# Substitutions in a minibinder against an MbcA/ParS/Xre antitoxin

The target was an MbcA/ParS/Xre antitoxin family protein from an unclassified Halomonas.

Target sequence: MLSSTAPITEVDEKPAAVVLGDAVASAASDLGLSQEEVKAIIGRHRTSTSRTGIAPGSKAGELSLLLVRTHRALGSIVGWDVELMRHWIDTPNTGLGGDRPRHLLRAVEGMTRVVHYLEDTQARP

Starting binder sequence: MSKKEELKRLYLEAMKIFDDFFEEILKYLGPSGRKAVEKIFQAKKQAMWNMYIQLLKEIRREE

Computed backbone of the complex, before any changes:
Amino acid sequence: MLSSTAPITEVDEKPAAVVLGDAVASAASDLGLSQEEVKAIIGRHRTSTSRTGIAPGSKAGELSLLLVRTHRALGSIVGWDVELMRHWIDTPNTGLGGDRPRHLLRAVEGMTRVVHYLEDTQARP
Amino acid sequence: MSKKEELKRLYLEAMKIFDDFFEEILKYLGPSGRKAVEKIFQAKKQAMWNMYIQLLKEIRREE
Repeated sequence: MLSSTAPITEVDEKPAAVVLGDAVASAASDLGLSQEEVKAIIGRHRTSTSRTGIAPGSKAGELSLLLVRTHRALGSIVGWDVELMRHWIDTPNTGLGGDRPRHLLRAVEGMTRVVHYLEDTQARP
Repeated sequence: MSKKEELKRLYLEAMKIFDDFFEEILKYLGPSGRKAVEKIFQAKKQAMWNMYIQLLKEIRREE
């Protein structure tokens, strides 16, 4: 009990960069984003993000965190149903100016709008 | 089939029927009319999604 005073030390001691890379890969898979779309979002081509990771403090890391936040907020809303996640990503949304969320994810400002929209929805009772 | 899965199927089916209806209506309209009706249809689709999500929240609250 007392030995657990280190809040970030766990059984799984993967580096933070590898954890973020794994989270991005999972988010991309669930959201139905192609490898080309992921490359457009975080700026890395085909290199395995799960194996080498993504440094959280880097530009790619900041963009990756926005994508991971998108995935978690949407997942919470739809009960982690992948079909509904992909449906939402592809459906023009009047609260986002009539664009498909998939298209907005290609730029940091668009990603930020999507994240805030979803987190606002998630917060409502 | 669970209650949540049944509702998901009904929602997706309703959205497809609504899309099919929208496509048929567009055949009767010129460019300006298509634009006006498209806005109405997008608003209705958004309302259907919002209602469906609210239903899911209510079901989760009762669990």

Nothing was measured in the lab: every structure and outcome here came from computational prediction.

## Trial 1: R60D

R60D, in the binder's second helix, was predicted to be deleterious. The arginine had hydrogen-bonded to the backbone of target I77, whereas aspartate found no lasting partner. Aspartate is short and cannot donate a hydrogen bond to a backbone carbonyl, and its negative charge may also have suited the site poorly.

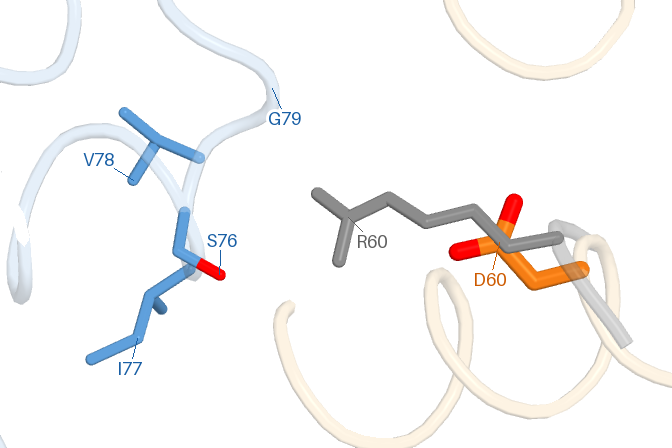
R60D near target S76, I77, V78 and G79, with the old side chain gray, the new one orange and target residues blue. Only one of the repeated predictions is pictured each time, with dashes for its possible hydrogen bonds; the text follows the consensus of the predictions, so the two can differ.

## Trial 2: F41W+R60M

F41W+R60M came out behind the parent sequence in the prediction. Methionine at binder position 60 gave up the hydrogen bond to target I77, while position 41 made no persistent contact with either ring. The lost bond may have contributed, but the substitutions were not tested separately.

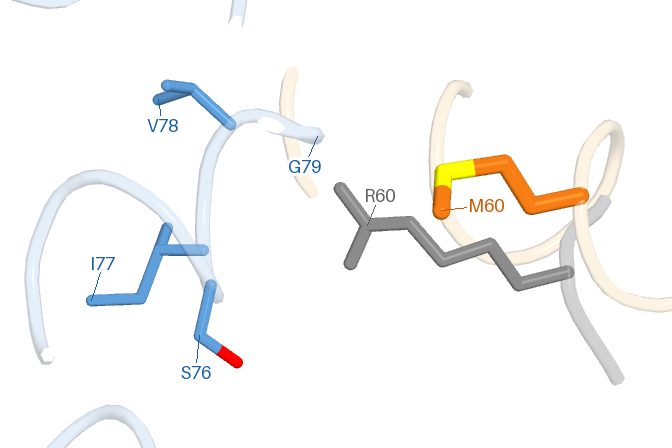
R60M beside target residues S76 to G79.

## Trial 3: I53W

With I53W, predicted binding was much weaker. The binder's isoleucine had rested against target I77, and with tryptophan the binder could no longer be placed reliably. The large indole probably did not fit a space suited to a compact aliphatic side chain.

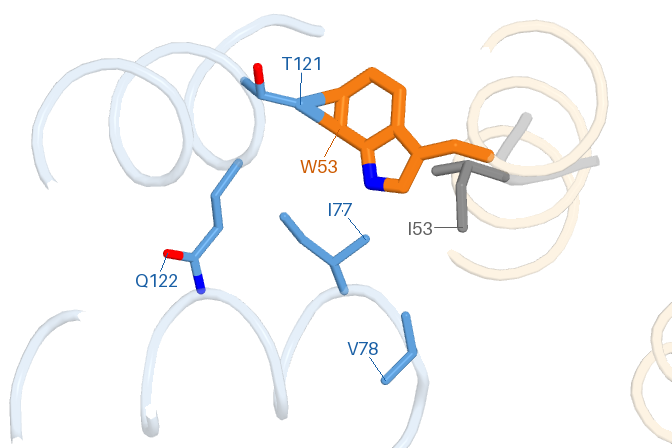
I53W with target I77, V78, T121 and Q122.

## Trial 4: A43S+Y52W

A43S+Y52W was predicted to destabilize the complex. Binder position 43 still only grazed target T94, and W52 lay against target L84 as tyrosine had. Elsewhere, binder M15 gained contact with target H87, but binder Q46 lost its hydrogen bond to the target T94 backbone, and binder E5 approached the like-charged target E83. The cost may therefore have been indirect.

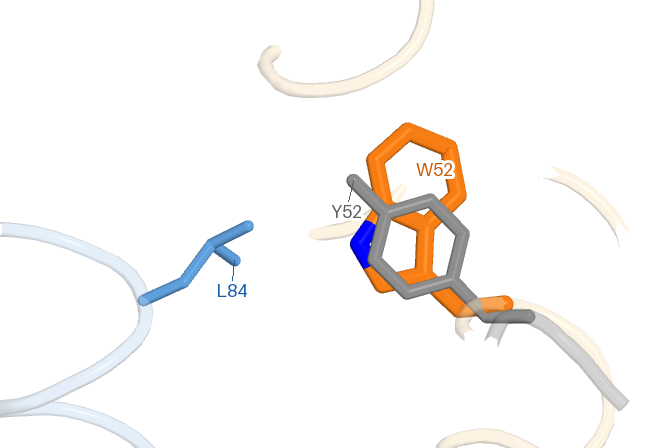
Y52W next to target L84.

## Trial 5: L12A+K57E+R60Y

L12A+K57E+R60Y came out far behind in the prediction. In the parent sequence, binder L12 had packed against target E83 and H87, while binder K57 and R60 had hydrogen-bonded to the backbones of target R124 and I77, respectively. The variant had no dependable placement, perhaps because it shed hydrophobic bulk from one helix and basic side chains from the other.

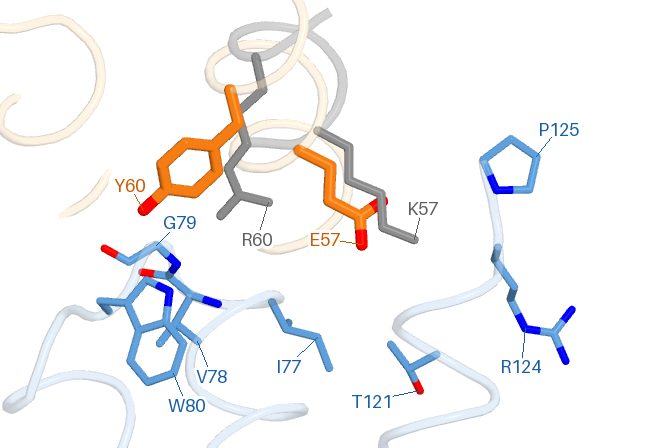
R60Y and K57E laid onto the parent's pose, near target I77, T121, R124 and P125.

## Trial 6: Q46T

The modelled interface improved with Q46T. Threonine kept the second helix's hydrogen bond to the backbone of target T94, in a loop. Binder M15 now packed against target H87, binder Q42 met target P92, and binder R61 hydrogen-bonded to the target P125 backbone. Making the bond with a shorter, less flexible side chain may have let the binder sit more snugly. Q46T entered the parent sequence.

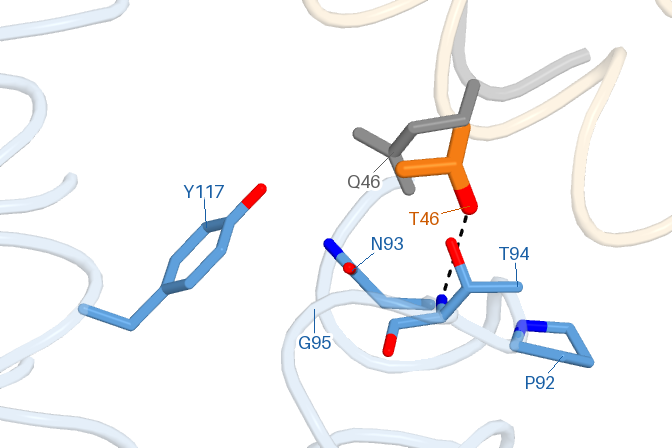
Q46T beside target P92, N93, T94, G95 and Y117.

## Trial 7: Y52Q+I53L+L56F

Predicted binding was weaker with Y52Q+I53L+L56F. Binder Q52 hardly reached target L84, against which tyrosine had packed. Binder L53 retained contact with target I77, and F56 only brushed target I77 and G79. Binder Y11 and W49 picked up contact with target L84, but binder K57 and R60 lost their bonds to target T121 and I77. Removing the ring at position 52 was one plausible cause.

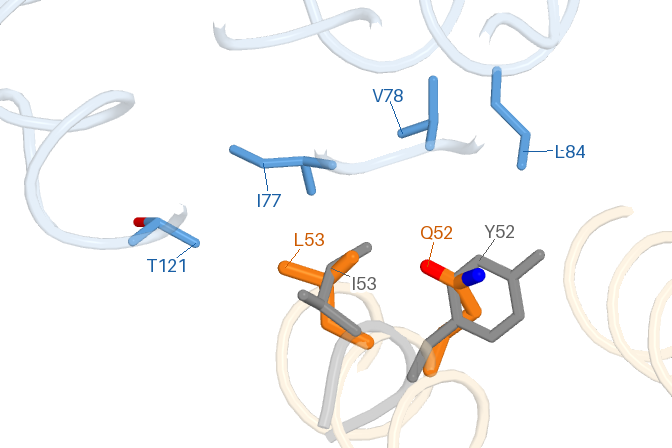
I53L and Y52Q with target I77, V78, L84 and T121.

## Trial 8: Q42L+W49F

Q42L+W49F was predicted to be strongly deleterious. Binder W49 had spanned target V78, H87 and W88, and the smaller phenylalanine no longer reached V78. Binder L42 kept target P92 but lost target G98, and binder R61's bond to target P125 disappeared. Thinner coverage of the largely hydrophobic patch was a likely contributor.

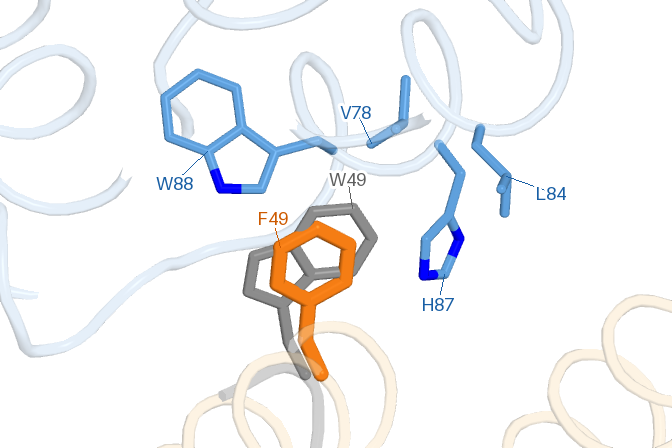
W49F among target V78, L84, H87 and W88.

## Trial 9: L12F+M15V+F18I

L12F+M15V+F18I, all in the binder's first helix, came out ahead in the prediction. F12 kept leucine's contacts with target E83 and H87 and extended to target L84, which binder W49 now also reached. Binder V15 only skimmed target H87, and position 18 stayed out of the interface. Broader aromatic packing at position 12 was a plausible explanation, though it was not isolated. All three substitutions were carried forward.

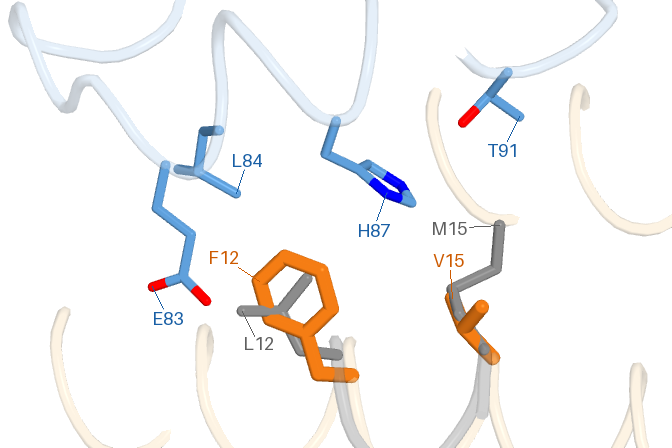
L12F and M15V with target E83, L84, H87 and T91.

## Trial 10: T46M+R60E

The modelled interface deteriorated sharply with T46M+R60E. Binder T46 had hydrogen-bonded to both the backbone and side chain of target T94; methionine, lacking a hydroxyl, leaned on target N93 instead. Binder E60 lost the bond to target I77 and merely grazed target G79, while binder K57 let go of target T121. Nonpolar contact apparently could not replace these polar anchors.

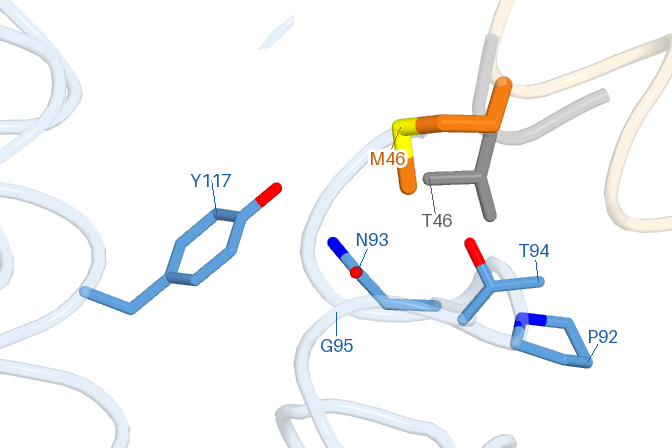
T46M near target residues P92 to G95 and Y117.

## Trial 11: Y11S+A43H+Q54I

Y11S+A43H+Q54I was predicted to destabilize the complex severely, leaving the binder's placement uncertain. Binder Y11 had both packed against and hydrogen-bonded to target H87, a role for which serine was probably too small. Binder A43 and Q54 had only marginal contact with target T94 and P125, respectively, although their replacements could also have done harm.

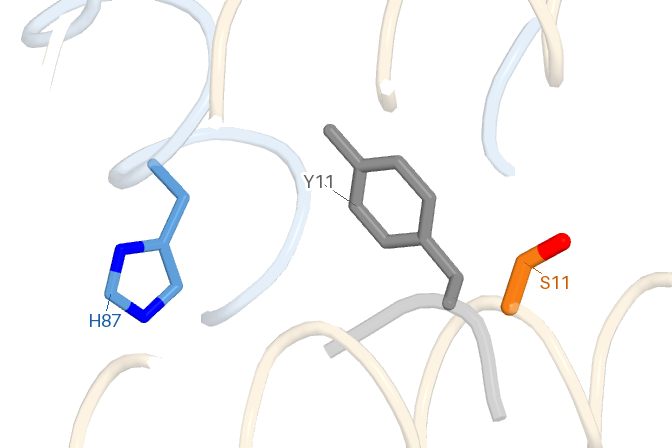
Y11S next to target H87.

## Trial 12: T46A+K57Y

For T46A+K57Y, predicted binding was far weaker. Alanine at binder position 46 lost the hydrogen bonds to target T94 and scarcely reached it. Binder Y57 lay against target P125, replacing lysine's bonds to the backbones of target T121 and R124. Both substitutions removed hydrogen bonds, so either could have driven the decline.

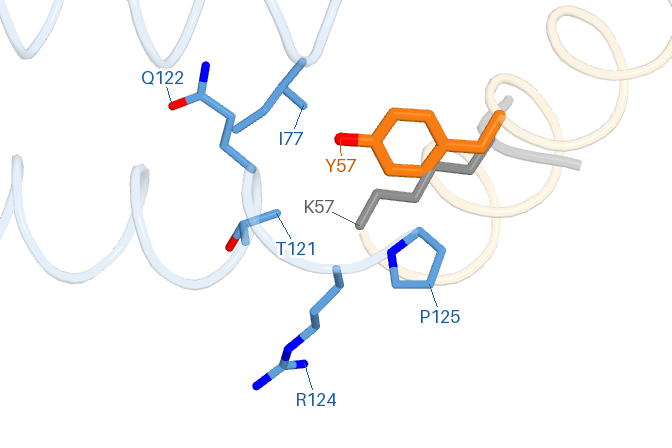
K57Y with target I77, T121, Q122, R124 and P125.

## Trial 13: Q54D+K57L

Q54D+K57L came out behind in the prediction. Binder D54 formed a salt bridge with target R124, and binder R60 gained a bond to the target S76 backbone, but binder L57 had no stable partner. The new interactions seemingly did not make up for lysine's hold on the backbone near the target's C-terminus.

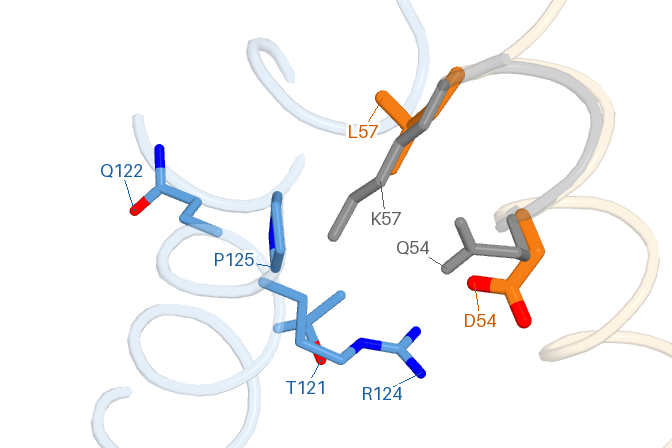
K57L and Q54D near target T121, Q122, R124 and P125.

## Trial 14: A43N+W49F

A43N+W49F was predicted to be deleterious. Binder N43 turned a faint contact with target T94 into packing and a hydrogen bond, and binder Y11 and R60 gained contacts with target L84 and S76. However, binder F49 lost target V78 and L84, retaining only H87 and W88. As in trial 8, this suggested that tryptophan's breadth mattered.

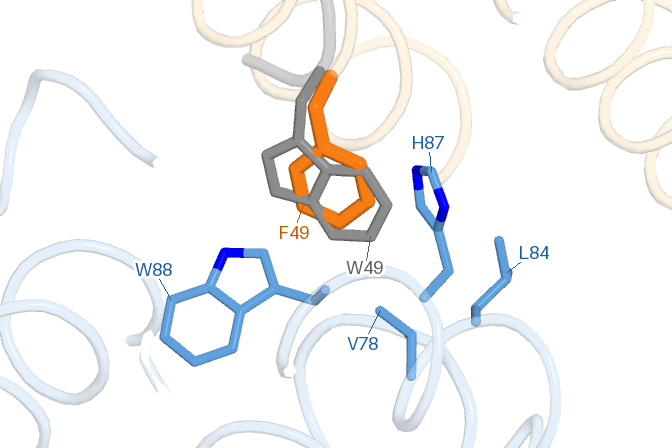
W49F with target V78, L84, H87 and W88.

## Trial 15: Q42I+Y52F

Q42I+Y52F was predicted to stabilize the complex. Binder I42 packed against target N93 as well as P92, and binder F52 kept the contact with target L84, suggesting that the tyrosine hydroxyl was dispensable. Binder T46 also gained packing against target T94, and binder K4 bonded to the target V78 backbone. A closer fit along the target loop may have helped. Both substitutions joined the parent sequence.

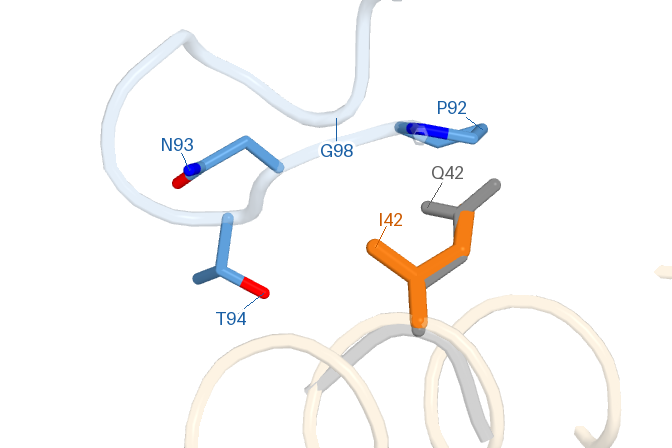
Q42I beside target P92, N93, T94 and G98.

## Trial 16: I53V+R60T

I53V+R60T was predicted to be roughly neutral. Binder V53 preserved the packing against target I77, but T60 lost arginine's bond to that residue's backbone, and binder K4 lost its bond to target V78. The contacts did not explain why this cost so little; either those bonds were dispensable here or valine compensated. The parent sequence was retained.

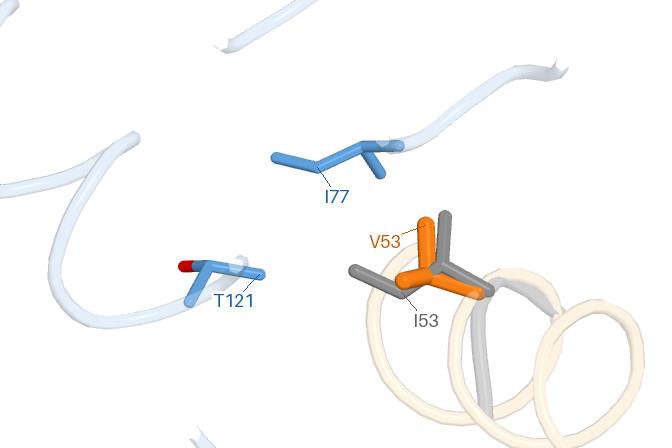
I53V with target I77 and T121.

## The final design

The best design was that of trial 15, carrying L12F+M15V+F18I+Q42I+Q46T+Y52F. It came out far ahead of the starting binder in the prediction, with a confidently modelled interface.

Final binder sequence: MSKKEELKRLYFEAVKIIDDFFEEILKYLGPSGRKAVEKIFIAKKTAMWNMFIQLLKEIRREE

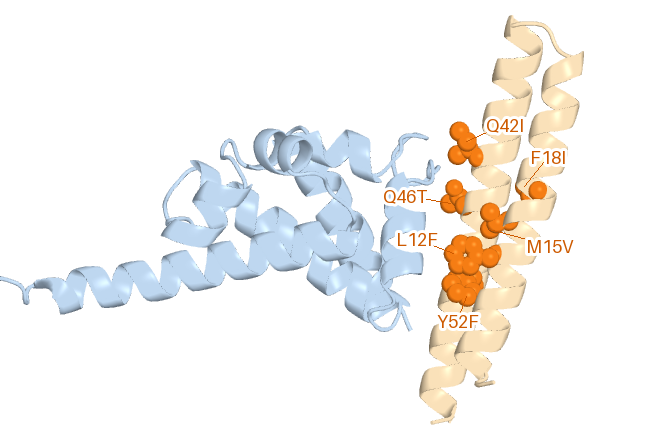
The final complex, with the target pale blue, the binder pale orange and the substituted side chains as orange spheres.

## What the predictions favored

The predictions favored an aromatic core over target V78, L84, H87 and W88, built from binder Y11, F12, W49 and F52. Beside it, a compact branched residue at binder position 53, isoleucine or perhaps valine, suited target I77. Binder K8, never varied, formed salt bridges with target D81 and E83.

Along the target loop from P92 to T94, the favored binder residues were isoleucine at 42 and a small hydrogen-bonding threonine at 46, the only gain traced to a single substitution. Long basic side chains suited the target's exposed backbone, with binder K57 reaching target T121 and R124 and binder R60 reaching target I77, although R60 appeared replaceable in one context.

The clearest things to avoid in the binder were tryptophan at 53 and aspartate at 60. Combined substitutions also argued, less directly, against shrinking positions 11, 12 or 49, placing glutamine or tryptophan at 52, removing the hydroxyl at 46, or replacing K57. New contacts at the rim generally did not rescue predicted binding when one of these anchors was lost.